# Substitutions in an antibody Fv against a (2Fe-2S) ferredoxin domain-containing protein

Target, a (2Fe-2S) ferredoxin domain-containing protein from Eubacteriales: MEDLKVAVCVCTECVMKGAMDIIESIESLNDVKDVLELSRGIYIETVKCIGEARHGMKSPIVSVGDVVIEKANTETVMAQILEMTK

Starting Fv: VH: EVQLVESGGGLVQPGGSLRLSCAASGFTFTYVLINWVRQAPGKGLEWVGEIFISTTPQTTHYAESVKGRFTISRDDSKNSLYLQMNSLKTEDTAVYYCARKEVKKGPGGAWRLLFEPWGQGTTVTVSS VL: DIVMTQTPLSLSVTPGQPASISCKSSQSLLSSDGITLLNWVLQKPGQSPQRLIYEASNRASGVPDRFSGSGSGTDFTLKISRVEAEDVGVYYCMQFWDNLTFGQGTKLEIK

The two are predicted to dock like this:
């Protein structure tokens, strides 16, 4: 239970709503985790759909640990990650 | 110019293995999806599998007809992807293409999915 | 998987005459952003597929204006207003909303 698992949905709708930006932001954060003194490492996983397919207006979907974020963006995802790695 | 070049096709017996390559030029495999598509002689196009390239471990998806037998992987140092084909069957005989599915920000800031380019293809023949 | 049904499977057309190809999908190809994830590709004899129409109705770069695409949701049409000899080949509709699937292809020949 060392690293925080972050799963990003890469289905069509989530990609069209900015999932790639979210992934890039998490990878950038992981590059500086020692400077930020994060308590845990971050493990990024991409999946084809979190939950049922065709998320529509709920896209993009990201899970941070057990927390599912709908209508995710870099700000909401990063806030949740920092909350769970302080 | 953006190009994809497939290679590694050849003649192989049923039950054999073959590894195809897809080499990119004019772009790098970063935050894109690459698809393998095949075309049996005289037949239509059939999807084989997809790899999302931006994470470790790599995320892949396959058609049911090849699941468990085919594996897509990448070599970032060579800007290339591979299709490892095991337990080959005569129905796997086809021209194999790779094609890019790219996420791009379009006019007005909305994200777009583009499906280009296609490679020239490499021929796999599975025969006794 | 989304099933793509293409009709007719072959066409034989006198040069200068119009041609029309229909494509139907088993599920909507319209994204929540209003983008239709359907392309038409042309495979000329001995060549790889090349993009002809993207997002159902937009011509790819270098494609003559005699080609037009229309439709939304599940019903799509490719039209060629005046067929020329260089248009011979197999036309496929393809969706990339989910796992990539293609219509059966429509072979266009000149008679």
């Amino acid at each position: 239970m060392e690293d925080l698992k972050v799963a990003v949905c890469v289905c069509t709708e989530c990609v069209m709503k900015g999932a790639m930006d979210i992934i890039e932001s998490i990878e950038s954060l992981n590059d500086v985790k020692d400077v930020l003194e994060l308590s845990r490492g971050i493990y990024i996983e991409t999946v084809k759909c979190i939950g049922e397919a065709r998320h529509g207006m709920k896209s993009p979907i990201v899970s941070v640990g057990d927390v599912v974020i709908e209508k995710a963006n870099t700000e909401t995802v990063m806030a949740q990650i920092l909350e769970m790695t302080k | 110019e953006v190009q994809l070049v497939e290679s590694g096709g050849g003649l192989v017996q049923p039950g054999g293995s073959l590894r195809l390559s897809c080499a990119a030029s004019g772009f790098t495999f970063t935050y894109v999806l690459i698809n393998w598509v095949r075309q049996a002689p005289g037949k239509g196009l059939e999807w084989v599998g997809e790899i999302f390239i931006s994470t470790t471990p790599q995320t892949t998806h396959y058609a049911e007809s090849v699941k468990g037998r085919f594996t897509i992987s990448r070599d970032d140092s060579k800007n290339s992807l591979y299709l490892q084909m095991n337990s080959l069957k005569t129905e796997d005989t086809a021209v194999y293409y790779c094609a890019r599915k790219e996420v791009k920000k379009g006019p007005g800031g909305a994200w777009r999915l583009l499906f280009e380019p296609w490679g020239q293809g490499t021929t796999v023949t599975v025969s006794s | 998987d989304i099933v793509m049904t293409q009709t007719p499977l072959s066409l034989s057309v006198t040069p200068g005459q119009p041609a029309s190809i229909s494509c139907k999908s088993s599920q909507s190809l319209l994204s929540s952003d209003g983008i239709t994830l359907l392309n038409w590709v042309l495979q000329k004899p001995g060549q790889s597929p090349q993009r002809l129409i993207y997002e159902a109705s937009n011509r790819a770069s270098g494609v003559p204006d005699r080609f037009s695409g229309s439709g939304s949701g599940t019903d799509f049409t490719l039209k060629i207003s005046r067929v020329e000899a260089e248009d011979v080949g197999v036309y496929y509709c393809m969706q990339f909303w989910d796992n990539l699937t293609f219509g059966q292809g429509t072979k266009l020949e000149i008679k």

The site combined a largely nonpolar patch, including target V15, M16, M20 and I23 in helices, with a polar rim that included target E27, the strand residue T46, and the basic K17, K48 and R54. All structures and outcomes were predicted computationally, and none was verified in the laboratory.

Antibody residues are labelled heavy or light and numbered sequentially along each chain. Each mutant was compared with the parent, the best design at that point.

## 1. Light L37I

Light L37I, in CDR-L1, was predicted to be neutral and was not kept. Leucine had rested against target T12 and M16, whereas isoleucine, which branches closer to the backbone, reached only M16. Light S32 also lost contact with target G56. Neither lost contact appeared essential.

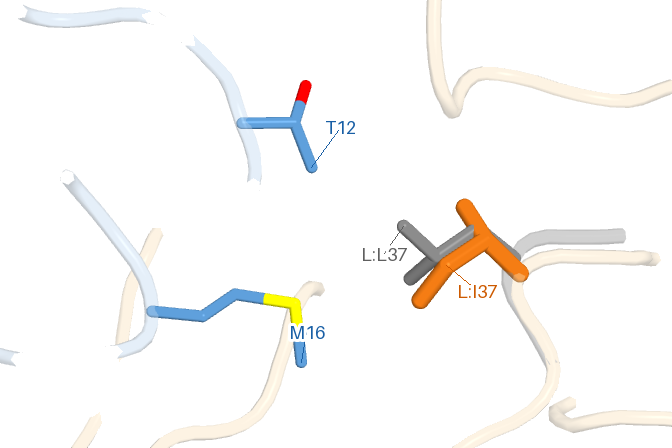
Light L37I beside target T12 and M16, with the old side chain in gray, the new one in orange and target residues in blue. In every panel, a dashed line is a polar contact in that particular model; the text goes by what most predictions agree on, which may be fewer bonds.

## 2. Light L37V

Light L37V ranked level with the parent, so leucine stayed. The shorter valine lost target T12 and only grazed M16. The hydrogen bond from light Q27 to target R54 also disappeared, as did the contact between light S32 and target G56. Close packing at this position seemed to matter little.

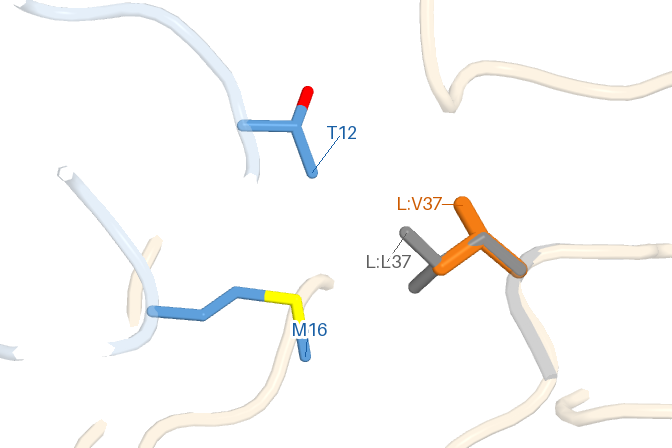
Light L37V with target T12 and M16.

## 3. Heavy Y31W

Heavy Y31W, in CDR-H1, left the ranking unchanged and was set aside. Tryptophan preserved tyrosine's contacts with target M20 and E24 and extended to I23, but gave up the hydrogen bond to target E27. The extra nonpolar contact may have offset that loss, or both may have been minor.

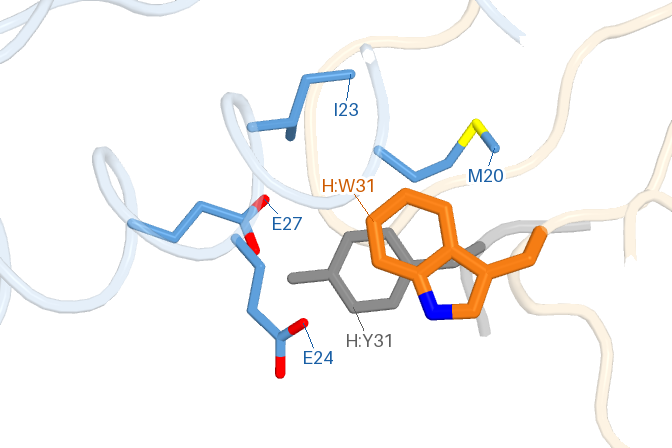
Heavy Y31W with target M20, I23, E24 and E27.

## 4. Heavy Y31H

The heavy Y31H mutant was predicted to be neutral, and tyrosine was retained. The smaller histidine ring still lay against target M20 and E24, and it hydrogen-bonded to E24 in place of E27. The position apparently did not depend on a particular acidic partner.

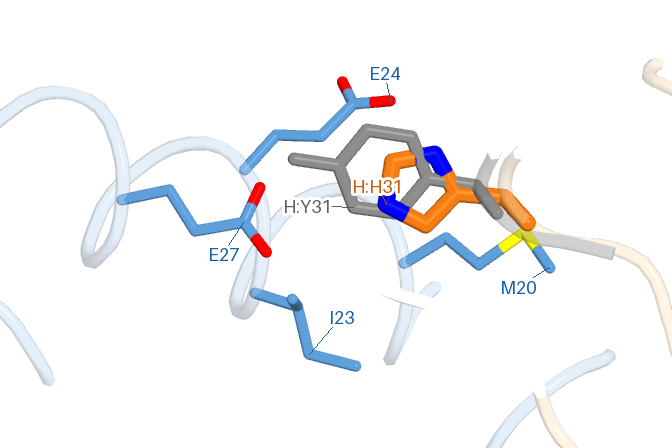
Heavy Y31H beside target M20, I23, E24 and E27.

## 5. Heavy P57S

Heavy P57S, in CDR-H2, ranked far higher and became the parent. Proline had made no consistent contact with the target, whereas serine hydrogen-bonded to both the backbone and the side chain of target T46. Nearby, the heavy T55 backbone gained a hydrogen bond to target E27, and heavy T59 met target V47. Contacts of heavy Y31 with target M20 and light L37 with target T12 were lost.

Serine supplies a hydroxyl and a backbone NH, both absent from proline, and allows more backbone freedom. The large gain probably reflected both direct bonding to the target strand and a better fit of the surrounding loop.

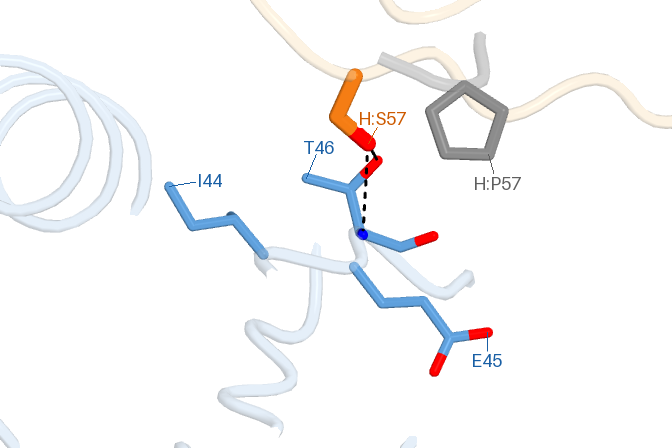
Heavy P57S near target I44, E45 and T46, with the old binder superimposed on the new pose.

## 6. Light S31T

Light S31T, in CDR-L1, ranked alongside the new parent and was not adopted. Threonine touched target M16 as serine had, so its extra methyl group found no new partner. Neighbouring light S32 lost its hydrogen bond to target K17 without evident cost.

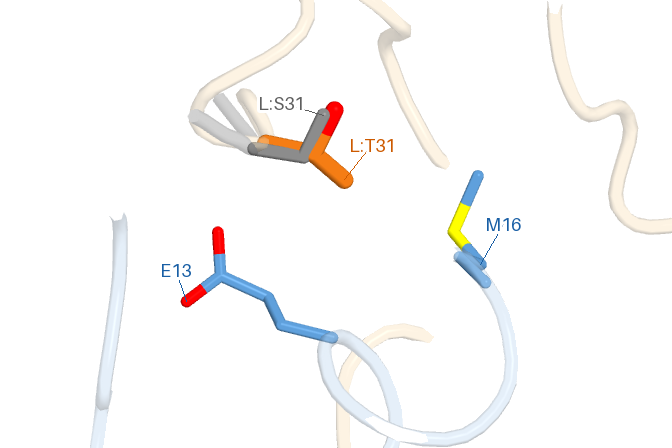
Light S31T with target E13 and M16.

## 7. Heavy Q58N

The prediction for heavy Q58N was neutral, and glutamine remained. Both amides only brushed target T46. Although this CDR-H2 position lay between residues that bonded to the target strand, shortening its side chain had little contact to disturb.

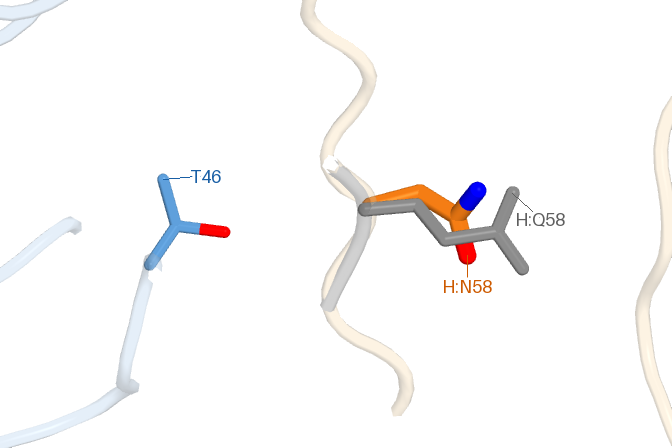
Heavy Q58N next to target T46.

## 8. Heavy S54L

Heavy S54L, in CDR-H2, was predicted to be deleterious and was discarded. Serine had hydrogen-bonded to target E27, while leucine lay against target I23 and T46 instead. Heavy T56 also lost its packing against target E27, along with its backbone and side-chain hydrogen bonds to that residue.

Neither the added nonpolar contact nor a new salt bridge between heavy E50 and target K48 compensated. A small hydroxyl side chain probably helped organize the loop around the glutamate, a role that the bulkier, nonpolar leucine could not fill.

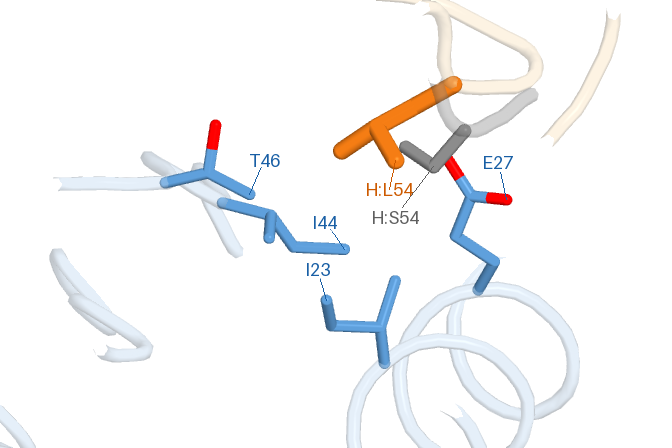
Heavy S54L among target I23, E27, I44 and T46.

## 9. Heavy L113P

Heavy L113P, in CDR-H3, ranked about the same as the parent and was not carried forward. The proline ring preserved leucine's nonpolar contact with target M16. Elsewhere, target K48 gained a salt bridge with heavy E50 and lost its hydrogen bond with light N99, changes that may have balanced out.

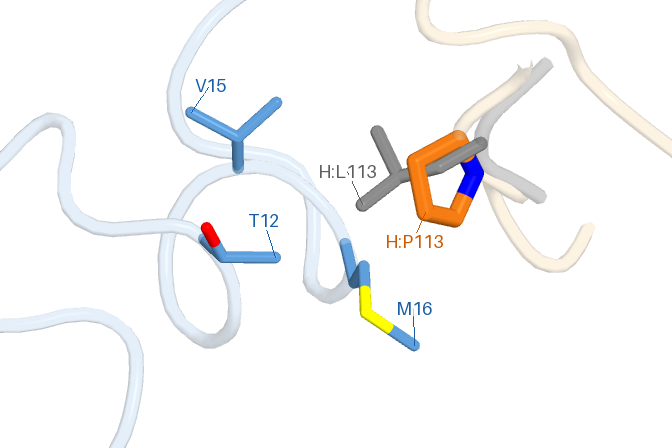
Heavy L113P with target T12, V15 and M16.

## 10. Heavy T55R

Heavy T55R, in CDR-H2, was predicted to be beneficial and joined heavy P57S in the parent. Threonine had hydrogen-bonded to target E27 through its backbone and side chain. Arginine kept the backbone bond, lay along E27 and bonded to that residue's backbone, while also forming a salt bridge with target D31. Its length and positive charge likely explained the gain, since they suited an acidic residue about one helical turn further along.

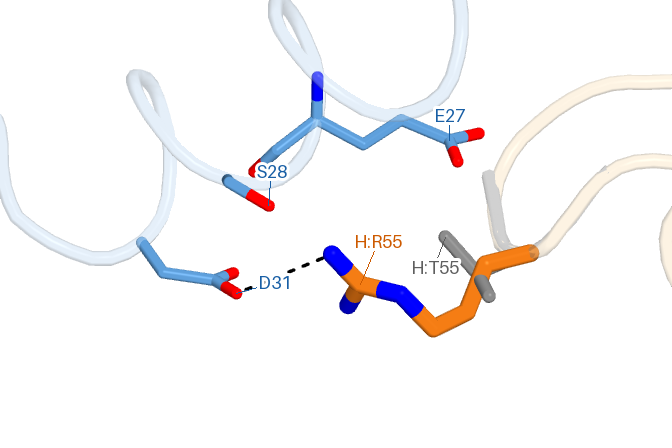
Heavy T55R beside target E27, S28 and D31.

## 11. Heavy L33F

With heavy L33F, in CDR-H1, the design ranked higher, and this mutant became the parent. Leucine had contacted only target M20, but phenylalanine also reached target V10 and V15. The broader ring plausibly covered the hydrophobic patch more completely. The gain came even though light S32 lost its hydrogen bonds to target E13 and its contact with target G56.

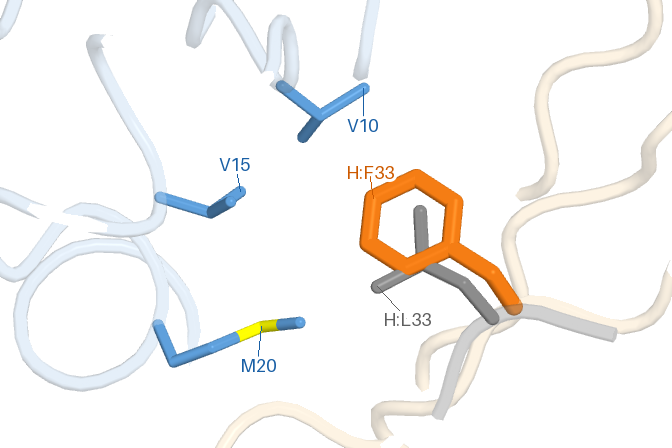
Heavy L33F with target V10, V15 and M20.

## 12. Heavy V103L

Heavy V103L, in CDR-H3, made no appreciable difference to the ranking, so valine stayed. Leucine added target M16 to the existing contacts with V15 and M20, but heavy W111 lost contact with target K17, G18 and D21. The extra bulk seemed to redistribute the loop's packing without improving it.

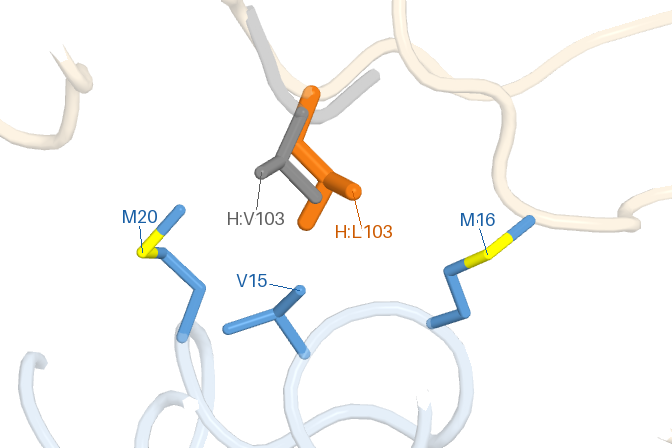
Heavy V103L near target V15, M16 and M20.

## 13. Heavy R112Y

The CDR-H3 substitution heavy R112Y was predicted to be neutral and was left out. Arginine had skimmed target M16, and tyrosine made no lasting contact with the target. Heavy K105 gained a salt bridge with target D21, heavy Y31 regained target M20, and the light S32 backbone bonded to target E13, while light S31 lost target M16. The contacts did not explain why these gains brought no benefit.

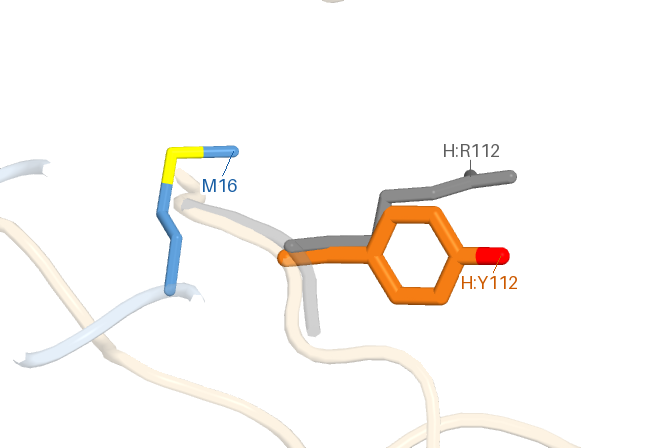
Heavy R112Y with target M16.

## 14. Light S31N

Light S31N ranked on a par with the parent, which was retained. Asparagine met target M16 just as serine had, and its amide found no hydrogen-bonding partner on the target. Together with the threonine mutant, this suggested that small polar residues were interchangeable here.

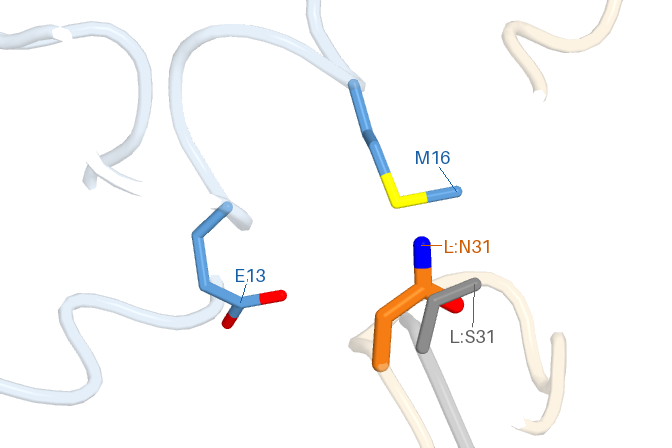
Light S31N beside target E13 and M16.

## 15. Light F96Y

A neutral effect was predicted for light F96Y, in CDR-L3, and it was not kept. Either ring made only marginal contact with target T12, and the added hydroxyl formed no bond to the target. Packing shifted elsewhere: heavy Y31 met target M20, light S32 met target G56, and light D33 replaced heavy W111 against target K17.

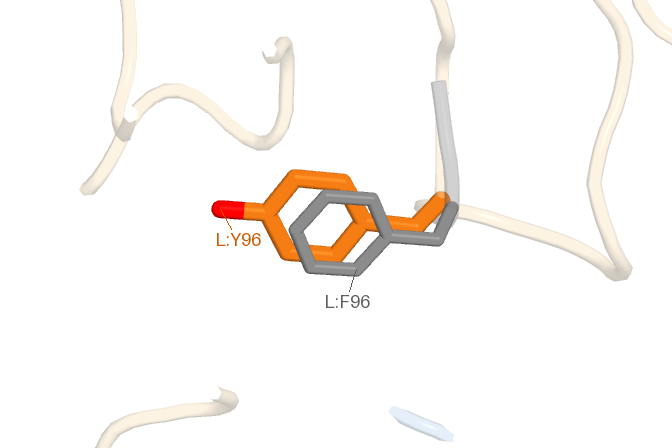
Light F96Y, with no target residue near enough to be drawn.

## 16. Heavy Y31N

Heavy Y31N ranked neither higher nor lower, and tyrosine stayed. In this parent, tyrosine lay against target E24 and E27 and hydrogen-bonded to E27. Asparagine contacted target M20 and E24 and bonded to E24, much as histidine had. An aromatic ring therefore appeared unnecessary.

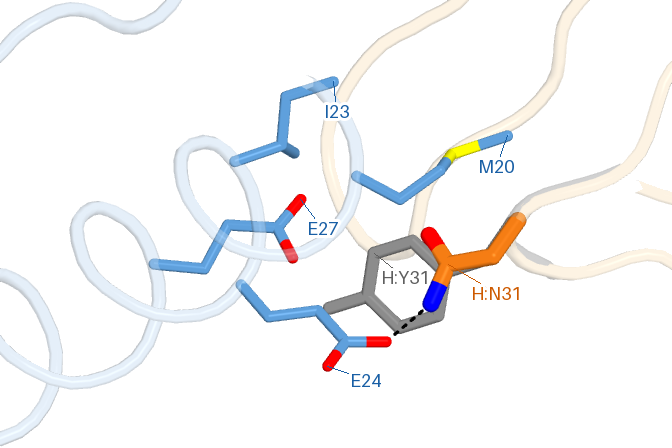
Heavy Y31N with target M20, I23, E24 and E27.

## 17. Heavy Y31W

Heavy Y31W, now made in the parent carrying heavy P57S, T55R and L33F, was again predicted to be neutral and was not adopted. Tryptophan spread across target M20, I23, E24 and E27 but lacked tyrosine's hydrogen bond to E27. Broader coverage at this position gave no advantage in either background.

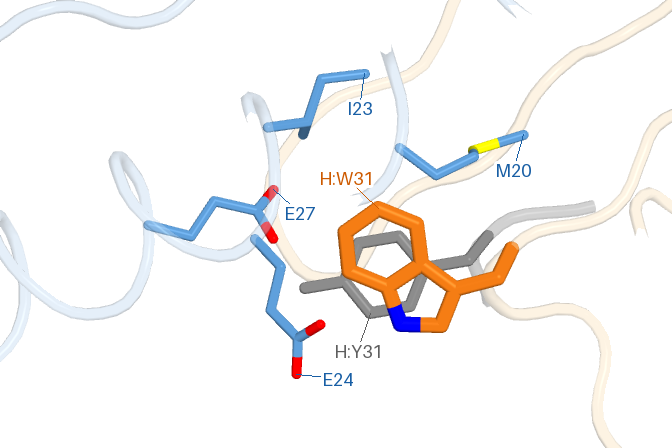
Heavy Y31W beside target M20, I23, E24 and E27.

## The final design and what the predictions favored

The best design combined heavy L33F, T55R and P57S with an unchanged light chain. It ranked far higher than the starting Fv, and its interface was predicted with confidence.

Final Fv: VH: EVQLVESGGGLVQPGGSLRLSCAASGFTFTYVFINWVRQAPGKGLEWVGEIFISRTSQTTHYAESVKGRFTISRDDSKNSLYLQMNSLKTEDTAVYYCARKEVKKGPGGAWRLLFEPWGQGTTVTVSS VL: DIVMTQTPLSLSVTPGQPASISCKSSQSLLSSDGITLLNWVLQKPGQSPQRLIYEASNRASGVPDRFSGSGSGTDFTLKISRVEAEDVGVYYCMQFWDNLTFGQGTKLEIK

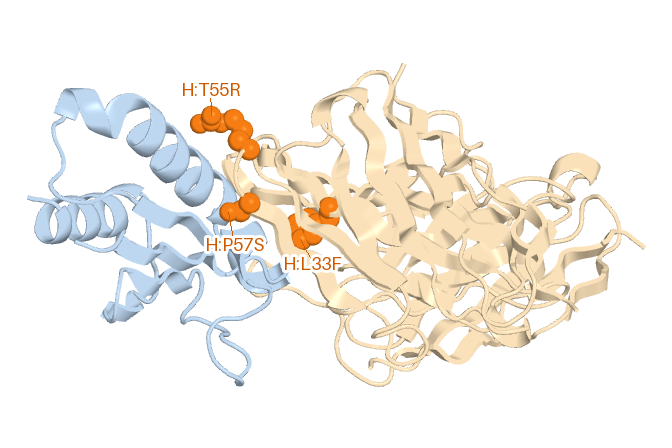
The final complex, with the target in pale blue, the binder in pale orange and the side chains that differ from the start as orange spheres.

The predictions favored a polar CDR-H2 bridging the target's helix and strand. Serine in place of proline at heavy 57 gave the largest gain; in the final model it bonded to the backbone of target I44 and rested against T46, to which heavy T59 hydrogen-bonded. Small hydroxyl side chains at heavy 54 and 56 engaged target E27, and a long, positive side chain at heavy 55 reached target D31.

Over the hydrophobic patch, the predictions preferred phenylalanine to leucine at heavy 33, alongside heavy F52 and V103. Heavy W111 and L113 and light I35 and L37 surrounded target M16 with nonpolar surface. At the rim, light D33 and D98 paired with target K17 and K48, respectively, and light W97 contacted target T12, E13 and R54, although these rim positions were never varied.

Heavy 31, 58, 103, 112 and 113 and light 31, 37 and 96 tolerated the substitutions tried but gained nothing from them, even when contacts were added. The predictions argued chiefly for avoiding proline at heavy 57 and a bulky nonpolar residue such as leucine at heavy 54, where added packing came at the expense of hydrogen bonds to target E27.